# Substitutions in a minibinder against a Flavobacteriales prolyl isomerase

The binder covered a mixed surface on a peptidyl-prolyl cis-trans isomerase from Flavobacteriales: strands bearing arginine and phenylalanine, neighboring loops, and an acidic helical stretch. Nothing here was measured; both the structures and the binding outcomes came from computation.

Target sequence: MKQITLTLFTLITLSACTSSKTVFHKKWTTKQAPENFVARFETTKGNIDIEVERKLSPKAVDRFYQLVKYNFFEDGTFYRVVPNFVAQFGNTDTIVSNQWKKFIVEDEPVIAGNSKGALSFARAGKNSRDLDLFINLKDNHRLDTINSNDVVGFPSFGKVVNGMNVVESLYDGYAGQTMEDEEIFNSTKLMRERYPKLDRILNAKIIKLKKKNK

Starting binder: MAEELRELIRIAEEILREAENGDFDDIYSRRSDRLFRLISRLGFSPLGGFKDDVRALAKIARRRLEREERR

Modelled complex:
Amino acid sequence: MKQITLTLFTLITLSACTSSKTVFHKKWTTKQAPENFVARFETTKGNIDIEVERKLSPKAVDRFYQLVKYNFFEDGTFYRVVPNFVAQFGNTDTIVSNQWKKFIVEDEPVIAGNSKGALSFARAGKNSRDLDLFINLKDNHRLDTINSNDVVGFPSFGKVVNGMNVVESLYDGYAGQTMEDEEIFNSTKLMRERYPKLDRILNAKIIKLKKKNK
Amino acid sequence: MAEELRELIRIAEEILREAENGDFDDIYSRRSDRLFRLISRLGFSPLGGFKDDVRALAKIARRRLEREERR
């Protein structure tokens, strides 16, 4: 009679150790976003609400929706906040990021410009948008037409509708110096240790779903 | 490896130097293809096309070159 109780207790404790951050399903990368939605980023400085329109960059918006819906931004970082330019963010955990990096986002034209509060994916060359995004801290319309690596512009697809004061309060004292440190992009622990003032994303979630009107 | 690092550093620093008296976006767009081929071959992270990305790249590449030349 005594052995059964111990076995049951051990089984329950093992189930509680599963982390949602290690779960990834390839089918997530095919989910289509609603035509319009609002994403809430809960940060160490407060909430930021971003309204997103799929028609502005359908492929980027589908990926952004998937990243929000499937908790990519949880424990993420605003790792590059450059005064009077952009606040750049993503999740640098290599277990999380390496799963998503396999699924590229094809280039799309700029339809909406990089005005203050607009959200865009960062990129390098052709078809290189993946997991890093920025919010414009001012009007940066040169980013709409810049030709870098044979790709024109950075398509914006969302805009801060609440909490622009929160974005403006993000710690910017390291500016672009964080980009000089390769090791922090392979270890969130090192990022926290070396750059302890960087603001974090506690959670991101969809708070409004807007369907296409009839 | 060291030779390619020196070339990458030279290109990045030329971009930054020319940008002191010119339009960074125009200068970068003309030179980015060669820079990206070296980035890919040497295993650096892709650039986002911002001036401070080019500056960071040059600093990282110099640290790698110094390590290789100490051997």

The binder had 71 residues, and every higher number below belongs to the target. Binder helix 2 lay along the target's R142 to N149, the following loop reached F85 and F154, and helix 3 faced R80 and M179 to E182. Each mutant was built on the running best, initially the starting design.

## L35R+L47T+D53A

L35 had no steady target contact, L47 grazed R123 and A124, and D53 formed a salt bridge with R80. The substitutions yielded a binder predicted to grip less firmly than the running best. It could not be placed reliably, so its contacts offered no explanation.

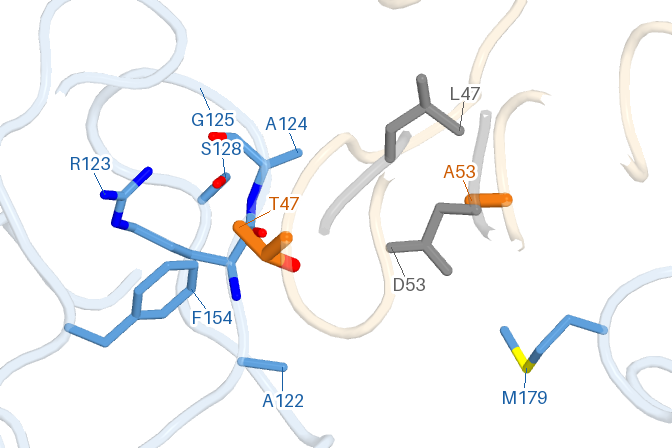
L47T and D53A on the earlier pose near R123, A124 and M179, with old side chains gray, new ones orange and target residues blue. Only one of the repeated predictions is pictured each time, with dashes for its possible hydrogen bonds; the discussion ignores those that don't recur across predictions.

## D25E+L47D+K59R

D25 paired with R142 and touched I146, L47 skimmed the target, and K59 paired with E180. Once these substitutions were made, the modelled grip was far looser. No trustworthy pose emerged. Two changes preserved charge, while L47D added a carboxylate that may have been costly to bury.

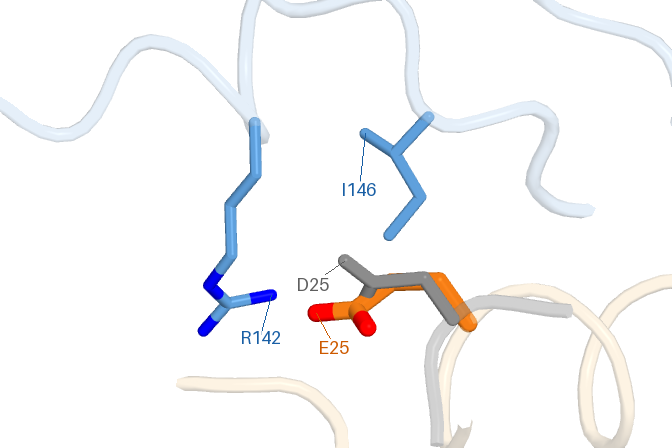
D25E on the earlier pose, beside R142 and I146.

## Y28S+R63I

Y28 rested against S148, and R63 hydrogen-bonded to the E180 backbone. The predicted binding verdict was that it worsened. The pose was uncertain, but serine offers less surface than tyrosine, and isoleucine's side chain cannot donate a hydrogen bond.

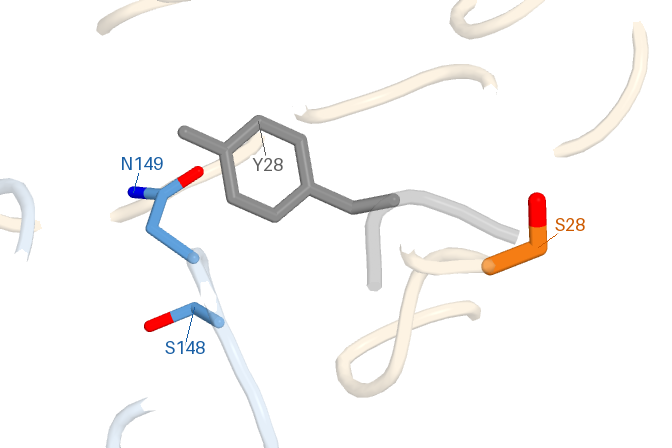
Y28S on the earlier pose, beside S148 and N149.

## Y28E+L47R

Y28 leaned on S148, while L47 only brushed R123 and A124. There was reason to expect binding neither stronger nor weaker, and the starting design stayed.

In a shifted pose, E28 paired with R142 and hydrogen-bonded to S148. R47 paired with D132 and lay against M179 and F185, but approached the like-charged K101. The bridge from D53 to R80 and F50's contact with F85 disappeared, so gains and losses may have cancelled.

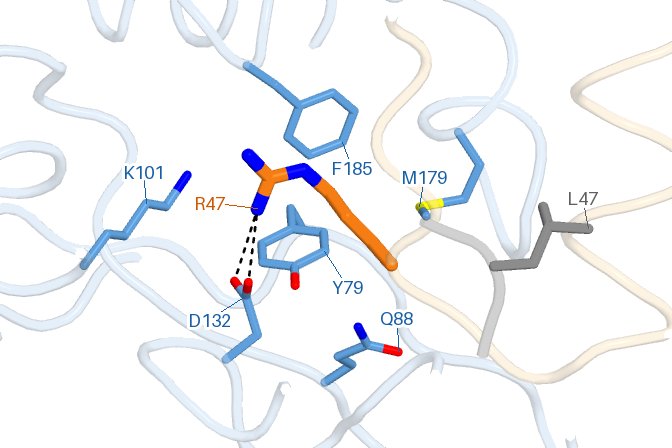
L47R with the old binder laid onto the new pose, near K101, D132, M179 and F185.

## F36Y+D52E

F36 sat against A124 and N149, and D52 bridged to R80. This pair tended to worsen predicted binding and left no dependable pose. Both side chains grew, which might have crowded the interface.

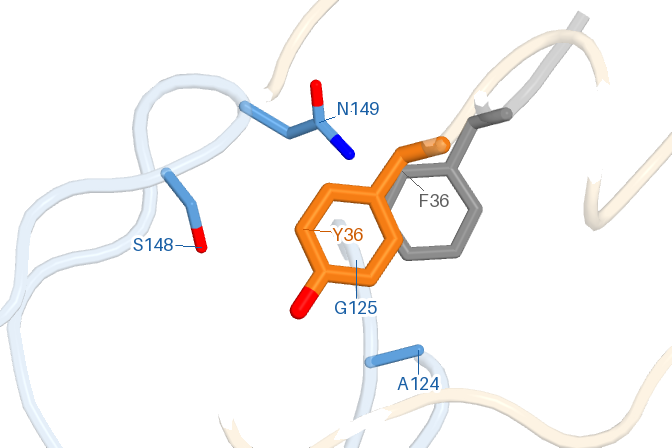
F36Y beside A124, G125, S148 and N149.

## F36L+D52N+I60N

F36 touched A124 and N149, D52 paired with R80, and I60 lay against E180 and E182. For this mutant, computed binding got worse. Its placement was unresolved, leaving the loss of an aromatic ring, a charge or a nonpolar contact all possible causes.

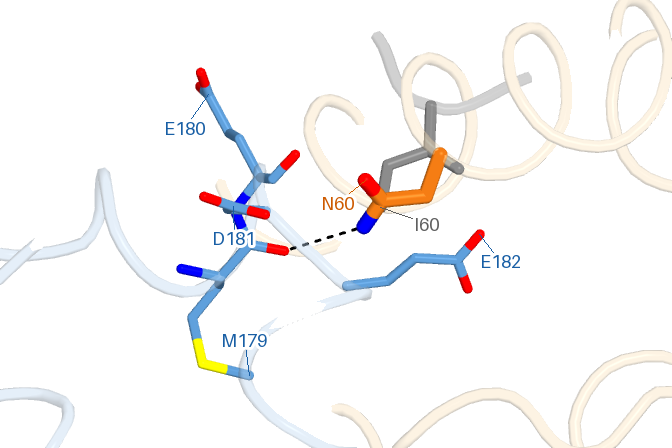
I60N beside M179 to E182.

## F36T+S45K+G48V

F36 lay against A124 and N149, S45 had no steady contact, and G48 just reached R123, A124 and F154. The substitutions yielded a binder predicted to grip far more firmly, and it became the running best.

T36 hydrogen-bonded to S148 and N149, and its backbone bonded to that of G125. K45 formed a salt bridge with D132 while lying against M179 and F185, a setting suited to lysine's charged tip and nonpolar stem. V48 nestled against F85 and F134. The binder's S32 and D33 also gained hydrogen bonds to S148 and N149. A small polar residue at 36 may have let helix 2 settle closer, though no substitution could be credited alone.

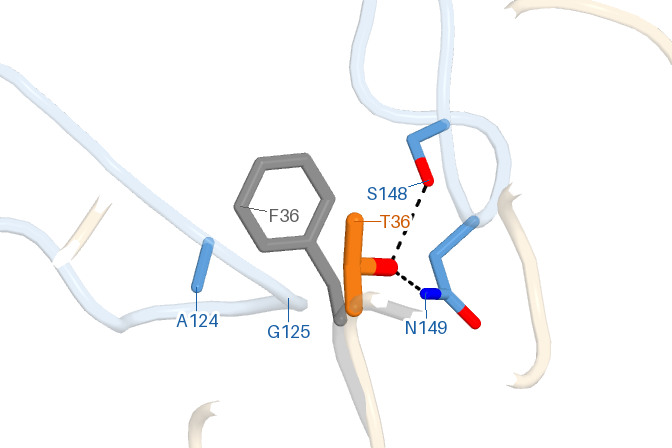
F36T with the old binder laid onto the new pose, among A124, G125, S148 and N149.

## R37Y+K45Y

R37 hydrogen-bonded to N149, and K45 paired with D132. With both replaced, the predicted grip was far looser than that of the running best. Y37 made no steady contact, and D33 and T36 lost hydrogen bonds to N149. Y45 still touched M179 and F185 but could not form the salt bridge, suggesting that nonpolar contact was insufficient there.

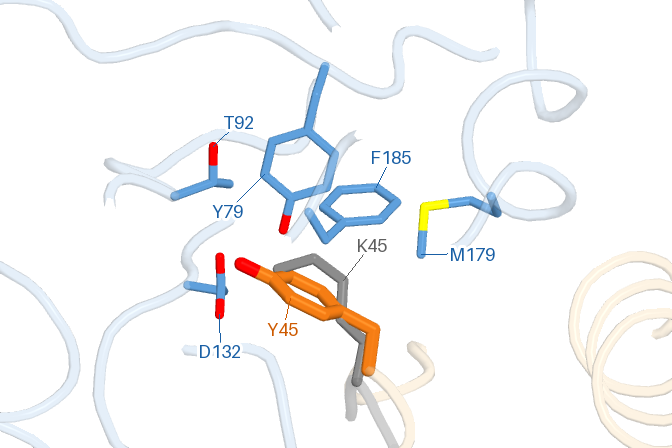
K45Y among Y79, D132, M179 and F185.

## D25E+D52E

D25 contacted R142 and I146, while D52 no longer had a steady partner. The computed verdict was weaker binding. E25 kept the bridge to R142 but lost I146, and S32 lost its backbone bond to S148. The longer acid may have nudged helix 2; E52 made no steady contact.

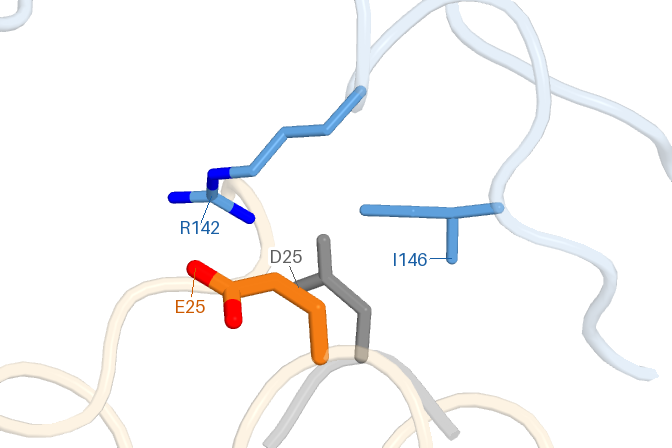
D25E beside R142 and I146.

## I39G+P46L+K59E

I39 touched A124, P46 fitted against A122, R123 and D132, and K59 paired with E180. There was reason to expect much weaker binding. G39 lost contact, L46 made only glancing ones, and E59 put an acid against E180. Hydrogen bonds from S32 and D33 also went. Lost packing, greater flexibility and charge repulsion could each have contributed.

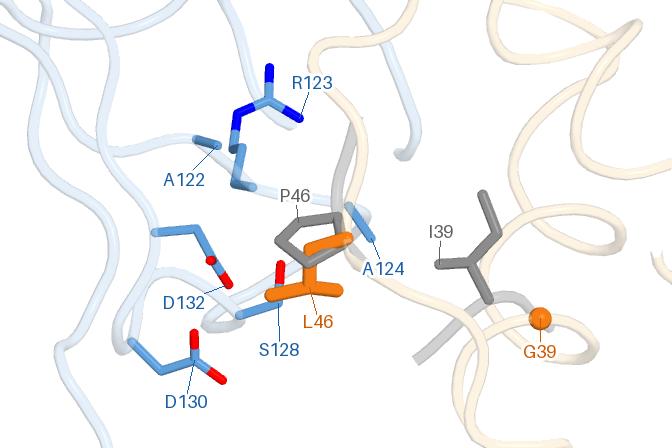
P46L and I39G near A122, R123, A124 and D132.

## D33G+S40E+K45P

D33 hydrogen-bonded to N149, S40 to the G125 backbone, and K45 paired with D132. This combination tended to worsen modelled binding greatly. G33 and E40 hardly reached the target, and S32 and T36 lost hydrogen bonds. Like tyrosine before it, P45 kept M179 and F185 without the salt bridge, again hinting that the charge mattered.

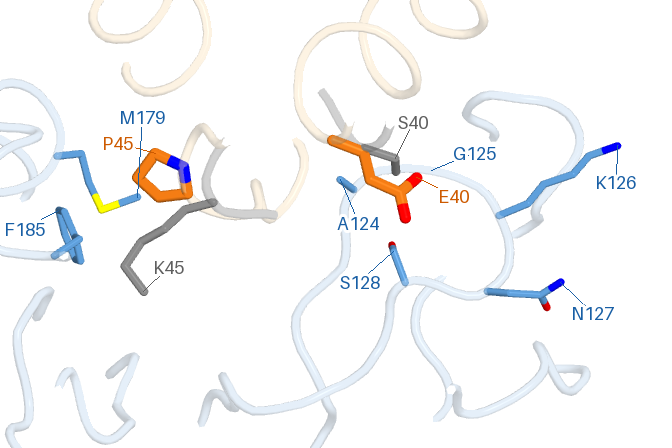
K45P and S40E near G125, K126, M179 and F185.

## Y28M+S29Y

Y28 now rested on I146, and S29 hydrogen-bonded to the N147 backbone. Here, predicted binding got far worse. M28 only grazed N147 and S148, and Y29 touched N147 without the hydrogen bond. S32 and D33 lost bonds too, so the bulky ring may have displaced the helix.

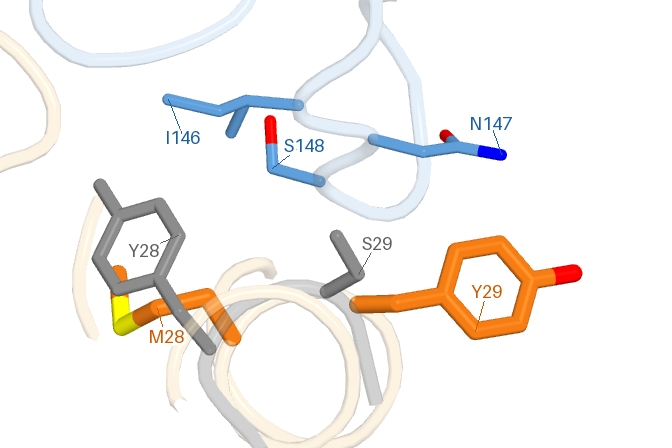
S29Y and Y28M beside I146, N147 and S148.

## S29N+G49P

S29 bonded to the N147 backbone, and the backbone of G49 bonded to R142. The pair yielded a binder predicted to grip more firmly, and it became the running best.

N29 kept the backbone bond, added one to the N147 side chain and touched I146. P49 retained the bond to R142 and settled against I146 and F154, while V48 gained A122. Both substitutions added contacts while keeping the old ones, and proline probably stiffened the loop. Their shares could not be separated.

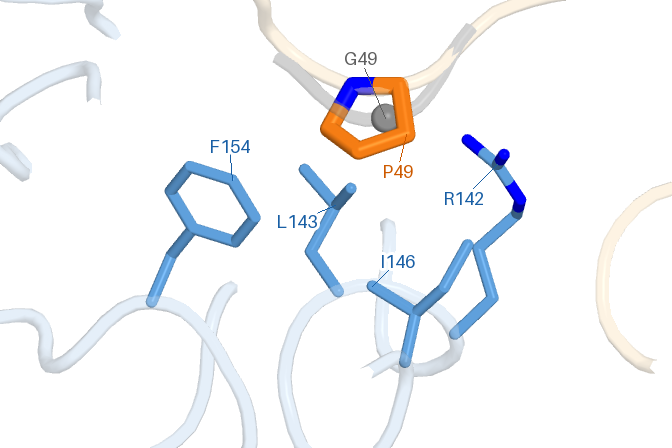
G49P among R142, L143, I146 and F154.

## N29Q+S40V+A56Q

N29 bonded to N147, S40 bonded to G125, and A56 touched M179. Once these were replaced, the expected grip was far looser. Q29 lost the bond to the N147 side chain, V40 had no hydroxyl for G125, and T36 lost its own G125 bond. Q56 reached the G176 backbone, apparently too little to compensate.

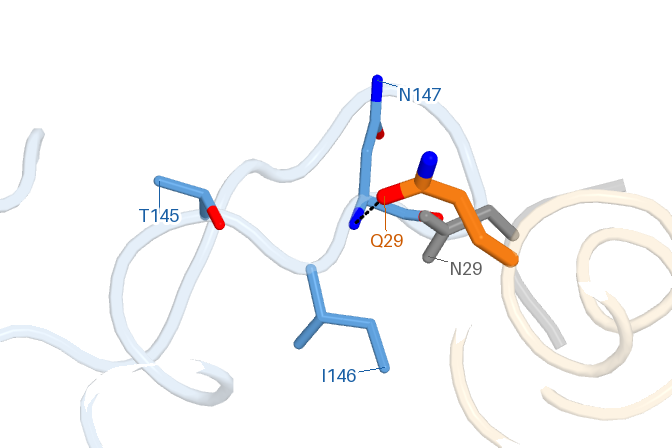
N29Q beside T145, I146 and N147.

## F24Y+T36Y+R37Y

F24 skimmed R142 and I146, T36 bonded to G125, S148 and N149, and R37 bonded to N149. The predicted verdict was much weaker binding. Y24 and Y37 had no steady contacts. Y36 touched A124 and S148 but made none of threonine's hydrogen bonds, and D25 and N29 lost I146. As with the earlier tyrosine and leucine, position 36 seemed ill suited to bulk.

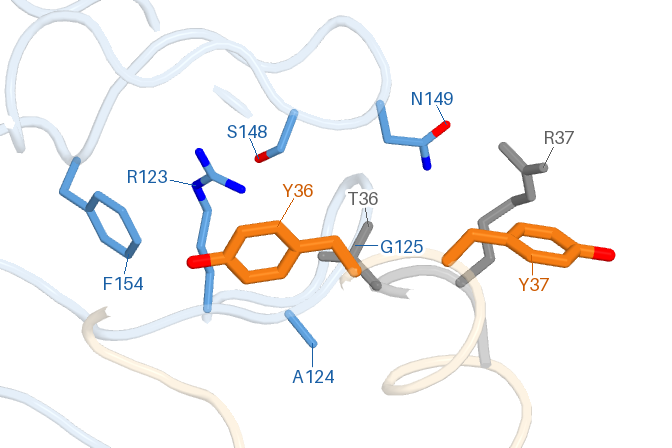
T36Y and R37Y near A124, G125, S148 and N149.

## R37E+S40Q+D53A

R37 bonded to N149, S40 bonded to G125, and D53 paired with R80. There was reason to expect about the same binding, and the running best stayed.

E37 and A53 made only faint contact, and N29 lost its bond to the N147 side chain. However, Q40 bonded to the backbones of G125 and K126, and D52 took over the bridge to R80. These gains probably offset the losses.

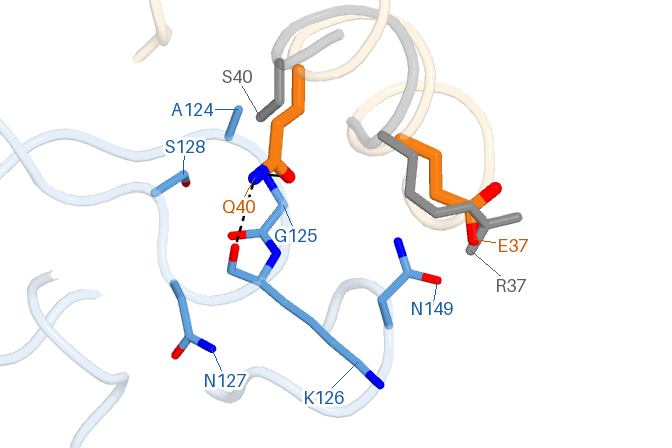
S40Q and R37E near G125, K126, S128 and N149.

## The final design

The overall best carried S29N+F36T+S45K+G48V+G49P. It had a confidently modelled interface and was predicted to bind far better than the start.

Final binder: MAEELRELIRIAEEILREAENGDFDDIYNRRSDRLTRLISRLGFKPLVPFKDDVRALAKIARRRLEREERR

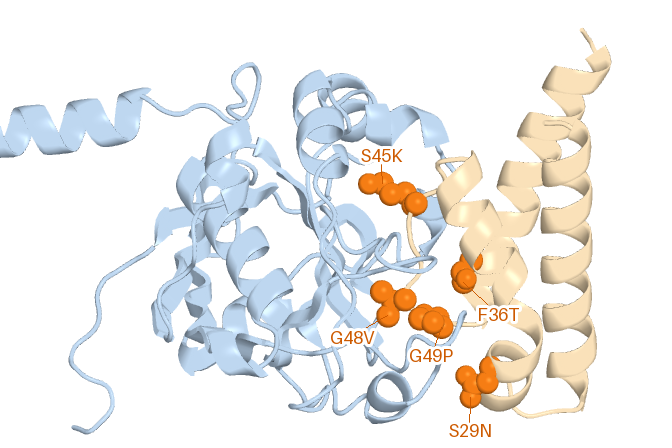
The final complex, with the target pale blue, the binder pale orange and side chains that differ from the start as orange spheres.

## What this target wants from a binder

The predictions favored compact polar side chains on helix 2: N29, S32, D33 and T36, hydrogen-bonding along the target's N147 to N149. They also favored aspartate at 25 for R142, Y28 and I39 for packing, and a donor at 40, serine or glutamine, for the G125 backbone.

In the binder's loop, they favored lysine at 45 for D132, and nonpolar P46, V48, P49 and F50 against the patch formed by A122, F85, F134, I146 and F154. On helix 3, the favored designs offered an acid at 52 or 53 to R80, and basic K59, R63 and R64 to the region around E180 and E182.

Mutants fared worse in prediction when they carried bulky residues at 29 or 36, tyrosine at 37, an uncharged residue at 45, an acid at 59 or glycine in place of a helix 2 contact. Because every mutant combined substitutions, these preferences remained inferences.